Side-chain replacements in an antibody Fv against a DUF7455 domain-containing protein

The target is a DUF7455 domain-containing protein from Actinomycetes.

Target sequence: MTTLTEETTRSTFTAADRCDACGAQAYVRVDMEAGQLMFCAHHARKFSSKISEVALSVIDETEMVAR

Starting Fv, with each chain numbered sequentially: VH: QVQLEQSGAEVKKPGSSVKVSCKASGPSPQTLMQSWVRQAPGQGLEWMGRIMILLDIANYAQKFQGRVTFTADKSTATSYMELRSLKSEDTAVYYCARDDRDRKGRYYIVWGLGTTVTVSS VL: DIVMTQSPLSLPVIPGEPASISCRSSQSNWGGGYKSMLDWYLQKPGQSPQLLIYLLSNRFSGVPDRFSGSGSGTDFTLTISRVEAEDVGVYYCLQSYDVIHPTFGGGTKLEIK

The two are predicted to dock like this:
């Protein structure tokens, strides 16, 4: 059973969600045991290697910025 | 539960630097983000900045930009704040505080006991 | 930077009576759901600050239910329904609407008359 169609294709981020590195709008959320970090597309790419090392899960909507 | 142990008091001359340490210990000592907060005698709390320890990325309050550096050593669970070009107005108690973020915000549950830095001639 | 203005600066209270501490931000909340990014701390004499209320209205573990937080927009209030002698200290609000530049209020000193 996997029919969460429209909700899964819409953005889970709003303008109030800010990058922890620079304050720009966030499009990535990294969940860790200690808590969460959020990143803009730029910083998510810059830190992708370290993010993959520490993340328990990632919600990544950077494709919404079309770059 | 988690404890933050800070280095001891320091007396410094104007123009010098100070480096304060903050070691996390106890169950689950891994820290996501940690802030530094200072308090001059008789004054309120002043946020200095924070470091994302696992990424080694810091944000500094504008007042301290260029004068302060935060670093961390993950292997020892210790973070450091170095404040350079000390002035008498930098006399304060310096706290580290663990910046615990959930999905909706951040707040400081665990604080160190503070490190007194006195800057005098 | 977002400036947080607390009032009063000093608040003498008779034990058993209520107290109310105000915190006002220089910038209004945006995004609808972010009114919760305000915390309250107590610094008792000679101690480090300790968390009382997080995310607007949630009491931290061990904080008595006589403490409550409320507010919206730019105006926030910490209420103590019955002040006790152990409540003496300086109360600070903290905003995190600006994720990379959170700021403290100037503090409110609560004293027993």
């Amino acid at each position: 059973m996997t029919t969460l169609t429209e909700e899964t294709t819409r953005s889970t981020f709003t303008a109030a969600d800010r990058c922890d590195a620079c304050g720009a709008q966030a499009y990535v959320r990294v969940d860790m045991e200690a808590g969460q970090l959020m990143f803009c597309a730029h910083h998510a790419r810059k830190f992708s290697s370290k993010i993959s090392e520490v993340a328990l899960s990632v919600i990544d909507e950077t494709e919404m910025v079309a770059r | 539960q988690v404890q933050l142990e800070q280095s001891g008091a320091e007396v410094k001359k104007p123009g010098s630097s100070v480096k304060v340490s903050c070691k996390a210990s106890g169950p689950s000592p891994q820290t996501l983000m940690q802030s530094w907060v200072r308090q001059a005698p008789g004054q309120g709390l002043e946020w200095m900045g924070r470091i994302m320890i696992l990424l080694d990325i810091a944000n500094y309050a504008q007042k301290f930009q260029g004068r302060v550096t935060f670093t961390a050593d993950k292997s020892t669970a210790t973070s450091y704040m170095e404040l350079r070009s000390l002035k008498s107005e930098d006399t304060a108690v310096y706290y580290c505080a663990r910046d615990d973020r959930d999905r909706k915000g951040r707040y400081y549950i665990v604080w160190g006991l503070g490190t007194t830095v006195t800057v005098s001639s | 930077d977002i400036v947080m203005t607390q009032s009063p600066l000093s608040l003498p209270v008779i034990p058993g009576e209520p107290a109310s501490i105000s915190c006002r931000s220089s910038q209004s909340n945006w995004g609808g759901g972010y009114k919760s990014m305000l915390d309250w701390y107590l610094q008792k004499p000679g101690q480090s600050p300790q968390l009382l209320i997080y995310l607007l209205s949630n009491r931290f573990s061990g904080v008595p239910d006589r403490f409550s937080g409320s507010g919206s927009g730019t105006d926030f209030t910490l209420t103590i329904s019955r002040v006790e002698a152990e409540d003496v200290g300086v109360y600070y609000c903290l905003q995190s609407y600006d994720v990379i530049h959170p700021t403290f209020g100037g503090g409110t000193k609560l004293e027993i008359k």

All structures and binding outcomes here come from computation, and none has been measured.

The first mutant is heavy L54V. Heavy Leu54, in CDR-H2, only grazes target Met32, Lys50 and Val54. In this model, the replacement leaves the binder no better or worse at binding, so the starting design remains the current lead. Valine settles against target Met32 and Val54, and heavy Leu55 gains a backbone hydrogen bond to target Lys50, apparently to little effect.

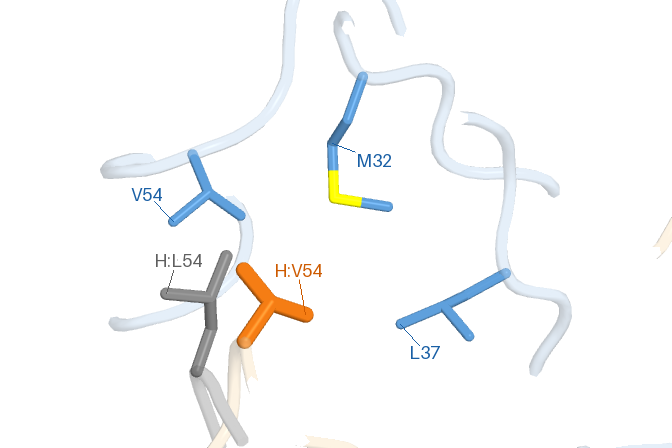
Heavy L54V, with the old side chain in gray, the new one in orange, and target Met32, Leu37 and Val54 in blue. Each close-up shows one of several predicted models, with close polar atoms joined by dashes; the text follows the consensus of the predictions, so the two can differ.

Heavy R101E reverses the charge of a CDR-H3 arginine that forms a salt bridge with target Asp20. This mutant is predicted to bind much like the current lead and is set aside. The glutamate finds no lasting contact. The lost bridge may be dispensable because heavy Arg106 also pairs with target Asp20 in the lead.

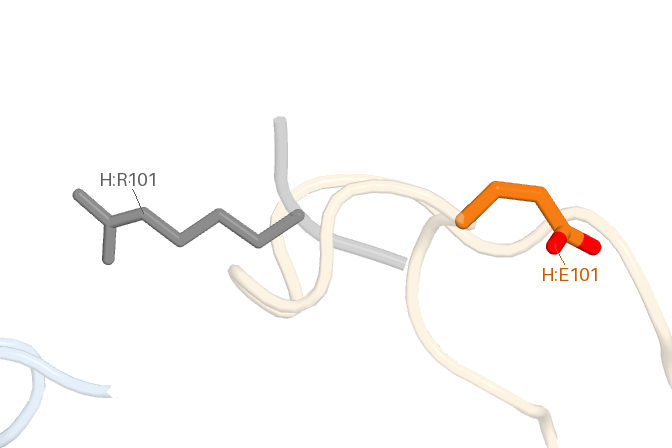
Heavy R101E, with the old binder overlaid on the new pose and no target residue near enough to draw.

Light Y34F removes the hydroxyl from a CDR-L1 tyrosine resting on target Ala16. With it in place, the modelled binder appears to match the current lead, which stays. Phenylalanine merely brushes target Arg18, suggesting that the original contact contributes little.

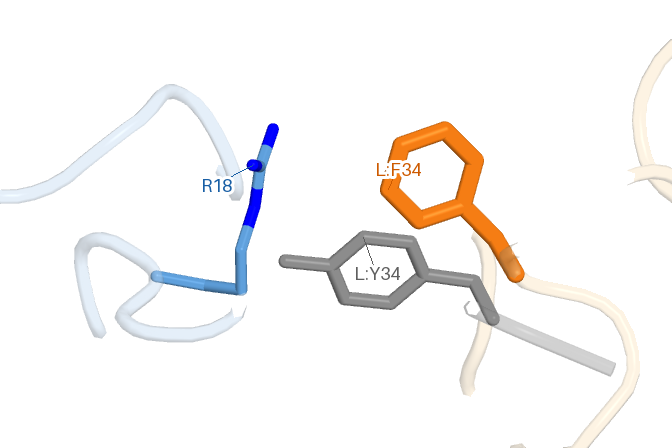
Light Y34F near target Arg18, with the old binder overlaid on the new pose.

Heavy R50F replaces a CDR-H2 arginine that hydrogen-bonds to the backbone of target Asp20. Modelling suggests that the binder retains its affinity, and the lead is unchanged. The ring hardly reaches target Asp20, but heavy Met33 now packs there, and hydrogen bonds appear from heavy Leu55 to target Lys50 and from light Tyr34 to target Ala16. These gains may offset the loss.

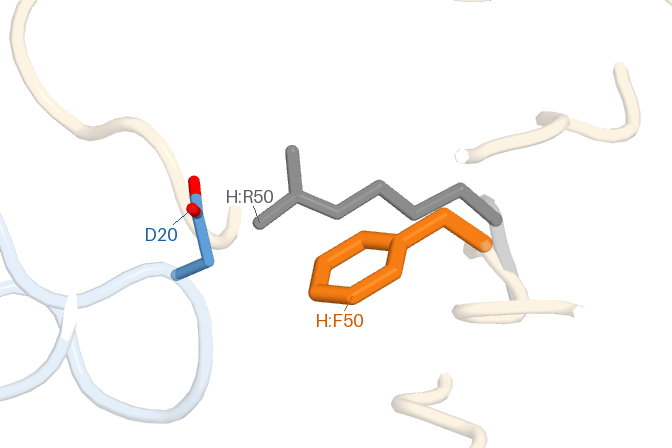
Heavy R50F beside target Asp20.

Light V99E puts an acid in CDR-L3, where valine lies against target Arg18 and Asp20. The mutant is predicted to hold the target less well than the current lead and is dropped. The pose shifts, leaving glutamate only skimming target Arg18 and Cys22. Heavy Met52 loses target Leu37, although heavy Met33 gains target Asp20. Plausibly, repulsion from that aspartate and the cost of stripping water from a carboxylate outweigh any attraction to the target's arginine.

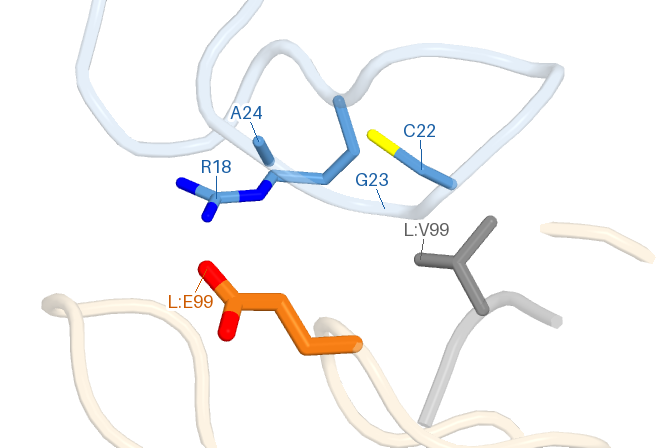
Light V99E with target Arg18, Cys22, Gly23 and Ala24, the old binder overlaid on the new pose.

Heavy L32F enlarges a CDR-H1 leucine that touches target Met32, Ala34, Gly35 and Leu37. Recognition is expected to continue essentially unaltered, so leucine stays. The ring keeps target Met32 and Ala34 but gives up the rest. Elsewhere, heavy Met33, Leu55 and Arg101 pick up target Asp20, Lys50 and Gln36 respectively, so the bulk seems simply to redistribute contact.

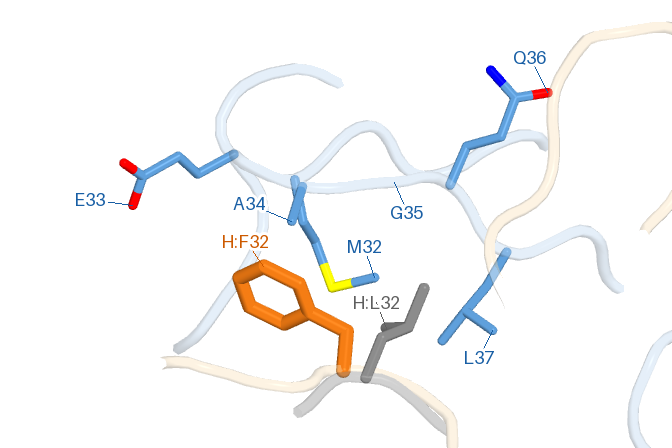
Heavy L32F with target Met32, Glu33, Ala34, Gly35, Gln36 and Leu37.

Heavy R101M swaps the arginine paired with target Asp20 for a flexible, uncharged side chain. In the model, binding appears neither better nor worse, and the current lead stands. Methionine leans on target Ala34 while heavy Met33 meets target Asp20. As with glutamate, the salt bridge seems not to be missed.

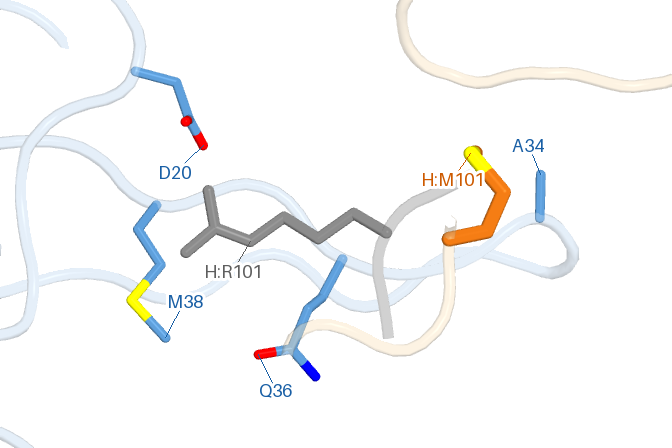
Heavy R101M with target Asp20, Ala34, Gln36 and Met38.

Light F60Y adds a hydroxyl to a CDR-L2 residue that has no stable contact with the target. The computed interface binds about the same, and the replacement is not kept. Tyrosine is equally unengaged, which probably explains the result. Farther off, heavy Leu55 gains its backbone hydrogen bond to target Lys50, and heavy Leu32 loses target Ala34.

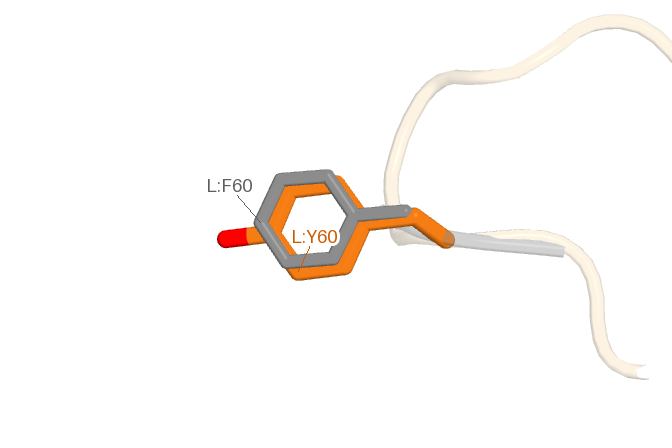
Light F60Y, with the old binder overlaid on the new pose and no target residue within drawing range.

Heavy Q30I replaces a polar CDR-H1 residue in glancing contact with target Ala34. With isoleucine in place, the binder is predicted to equal the current lead, which is retained. The contact remains just as faint. Added hydrophobicity presumably earns little unless it becomes buried.

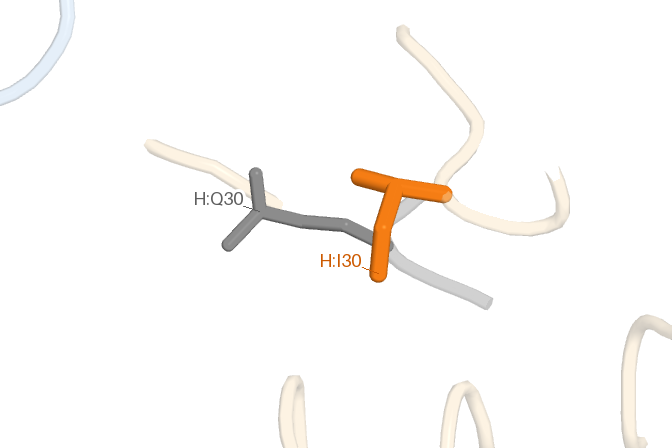
Heavy Q30I, with no target residue close enough to show.

Heavy L55F enlarges a CDR-H2 leucine lying against target Phe39, Phe47 and Lys50. Modelling suggests that the binder gains affinity, and this mutant becomes the current lead. Phenylalanine keeps those partners and also reaches target Leu37 and Ile51, while light Trp30 comes to rest on target Arg18. The ring probably fills the hydrophobic patch between the target's strand and helix more completely, in the favorable company of other aromatics.

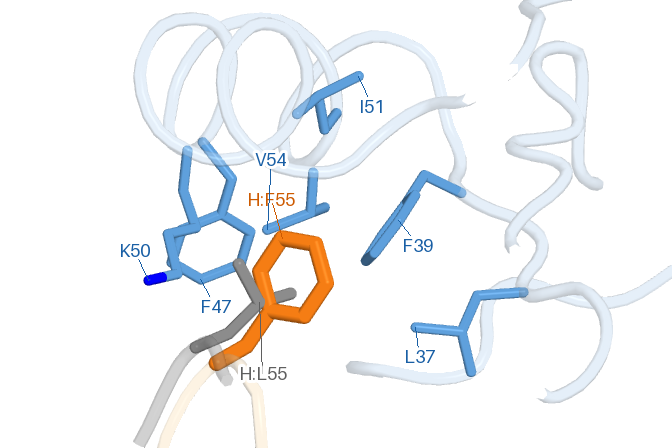
Heavy L55F with target Leu37, Phe39, Phe47, Lys50, Ile51 and Val54.

Heavy R103I removes a CDR-H3 charge that, in the current lead, sits near the like charge of target Arg29. The mutant is predicted to stick about as well as the lead and is not adopted. Isoleucine makes a backbone hydrogen bond with target Gln36. Any repulsion it relieves may be weak, perhaps screened by water.

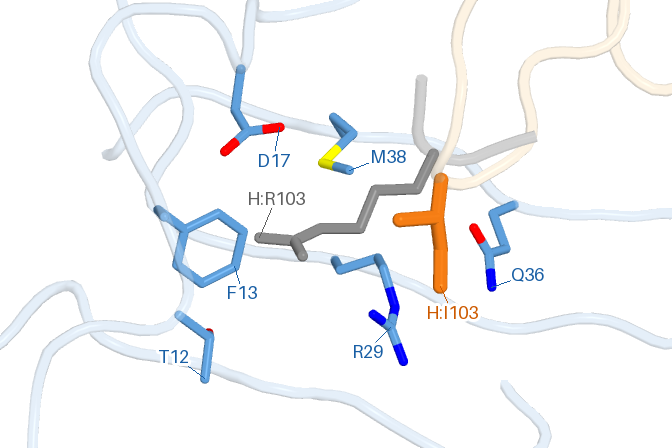
Heavy R103I with target Thr12, Phe13, Asp17, Arg29, Gln36 and Met38.

Heavy R101K keeps the positive charge of the residue bridging to target Asp20 but shortens its reach. Recognition is expected to stay much the same, and arginine is kept. Lysine forms no bridge and only grazes target Gly35, further evidence that this ion pair is optional.

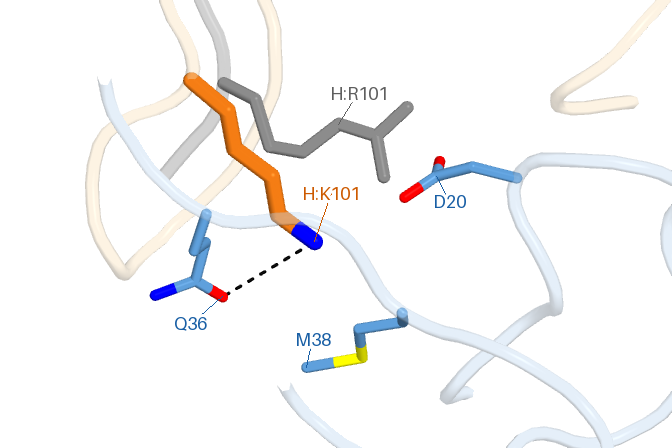
Heavy R101K with target Asp20, Gln36 and Met38.

Heavy R103P puts a backbone-restricting proline in place of the arginine near target Arg29. In this model, the binder ends up no stronger or weaker, so the current lead continues. Proline packs against target Gln36, and light Lys35 forms a salt bridge with target Asp17, but light Trp30 leaves target Arg18. These changes may roughly cancel.

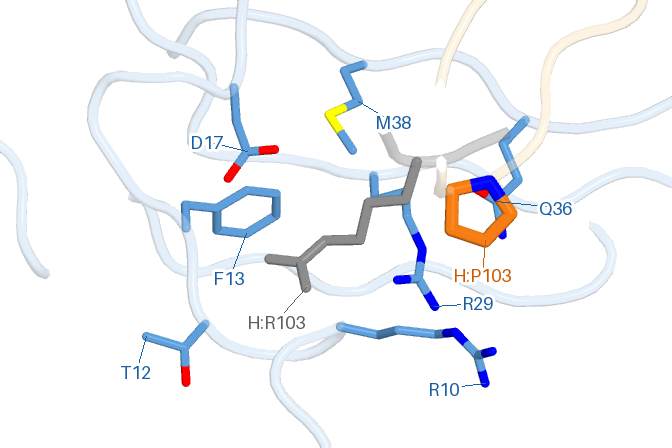
Heavy R103P with target Arg10, Thr12, Phe13, Asp17, Arg29, Gln36 and Met38.

Heavy I57H places a polar ring in CDR-H2, where isoleucine touches target Phe47. For this mutant the interface is predicted to bind better, and it becomes the current lead, carrying heavy L55F along. Histidine still meets target Phe47, and it both packs against target Ala21 and hydrogen-bonds to its backbone, though heavy Leu54 loses its packing with target Val54. Histidine likely suits this boundary because it offers a flat face to the aromatic side and a nitrogen to the loop backbone.

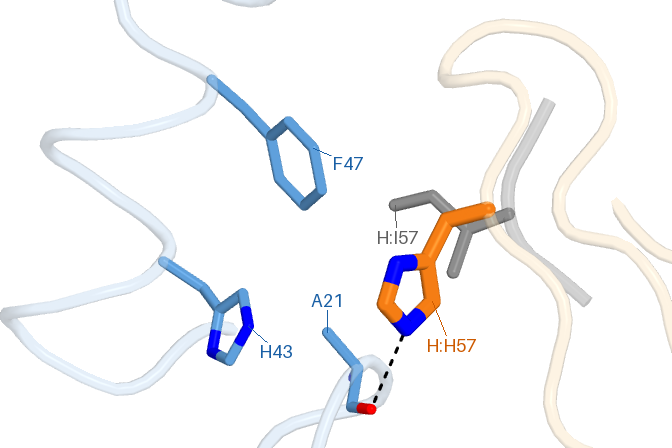
Heavy I57H with target Ala21, His43 and Phe47.

Heavy R101K is now made in this new background, where the arginine still pairs with target Asp20. With lysine in place, the modelled binder appears level with the current lead, which stays. Lysine only brushes target Gly35 and Gln36, so tolerance at this position seems to persist.

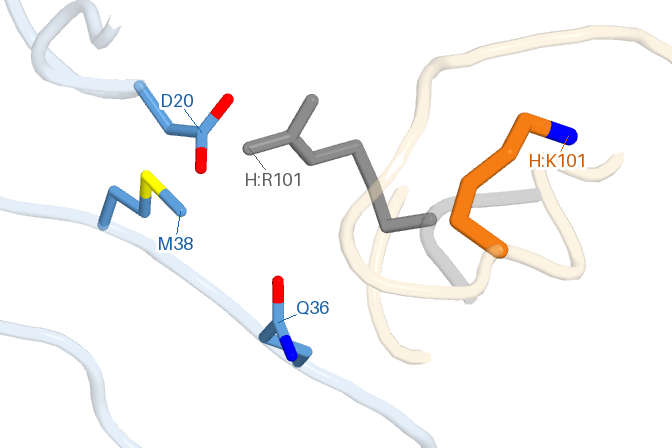
Heavy R101K beside target Asp20, Gln36 and Met38.

Heavy L54I moves the branch point of a leucine that now just skims target Met32 and Lys50. Modelling suggests that affinity holds steady, and leucine is kept. Isoleucine sits more firmly on target Lys50 and Val54. As with valine, closer packing here seems to bring no clear return.

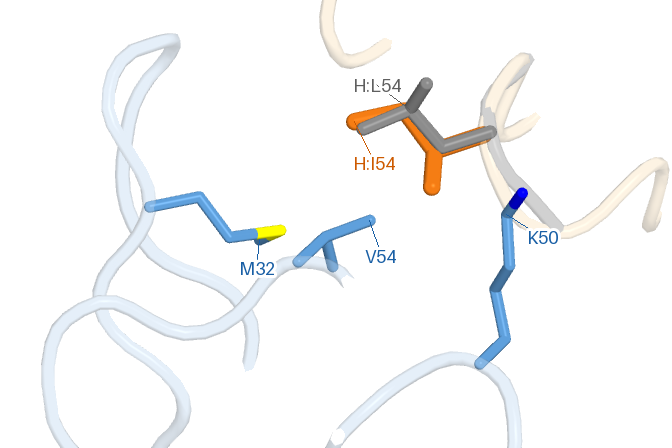
Heavy L54I with target Met32, Lys50 and Val54.

Light G31D adds an acid at a CDR-L1 glycine with no persistent target contact. The mutant is predicted to hold the target about as well as the current lead and is not carried forward. Aspartate also finds no partner, which is probably why its charge is tolerated.

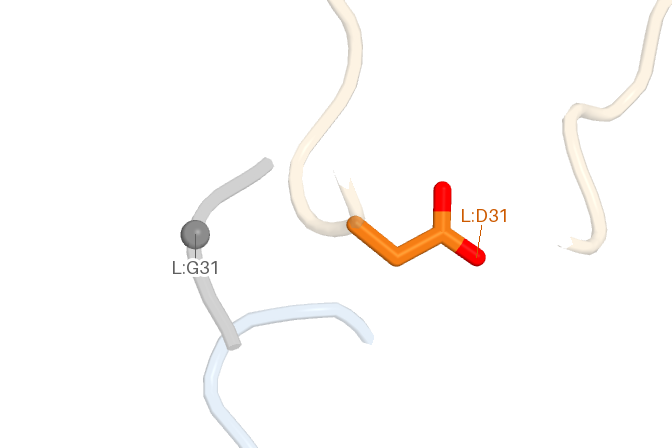
Light G31D, with the old binder overlaid on the new pose and no target residue near enough to draw.

The best design overall is heavy L55F + I57H. It is predicted to bind far better than the starting design, with moderate confidence in its modelled interface.

Final sequence: VH: QVQLEQSGAEVKKPGSSVKVSCKASGPSPQTLMQSWVRQAPGQGLEWMGRIMILFDHANYAQKFQGRVTFTADKSTATSYMELRSLKSEDTAVYYCARDDRDRKGRYYIVWGLGTTVTVSS VL: DIVMTQSPLSLPVIPGEPASISCRSSQSNWGGGYKSMLDWYLQKPGQSPQLLIYLLSNRFSGVPDRFSGSGSGTDFTLTISRVEAEDVGVYYCLQSYDVIHPTFGGGTKLEIK

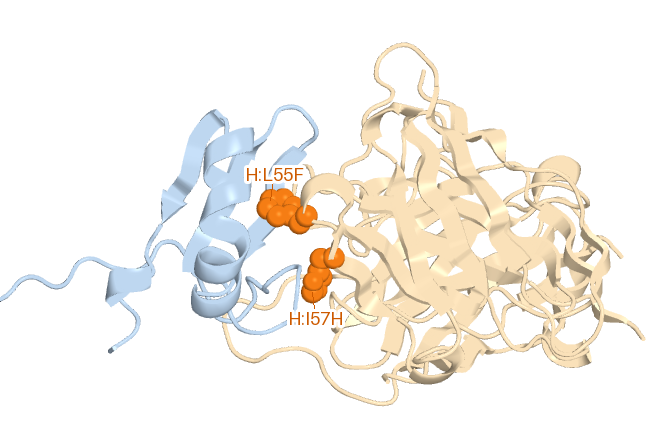
The whole final complex, with the target in pale blue, the binder in pale orange, and the side chains of heavy L55F + I57H as orange spheres.

The predictions favor a binder that engages this target's hydrophobic patch and adjoining loop through CDR-H2. At heavy position 55 they prefer an aromatic ring that spans target Leu37, Phe39, Phe47, Lys50 and Ile51. At heavy position 57 they prefer histidine, which can touch target Phe47 while hydrogen-bonding to the backbone of target Ala21. Heavy Leu32, Met33 and Met52 supply nonpolar packing around target Leu37. Along the target loop, heavy Arg50 and Asn59 bond to the backbone, heavy Arg101 and Arg106 pair with target Asp20, and light Val99 and Ile100 rest on target Arg18 and Cys22. Of these, heavy Met33, Met52, Asn59 and Arg106 and light Ile100 are never varied, so their roles are inferred from contacts alone.

The predictions disfavor glutamate at light position 99, near target Asp20, where the small nonpolar valine does better. They are largely indifferent to the replacements tried at heavy positions 30, 32, 50, 54, 101 and 103 and light positions 31, 34 and 60, even when a salt bridge disappears. What they favor is a side chain that keeps its hold around target Phe47 while reaching neighboring surface with matching chemistry.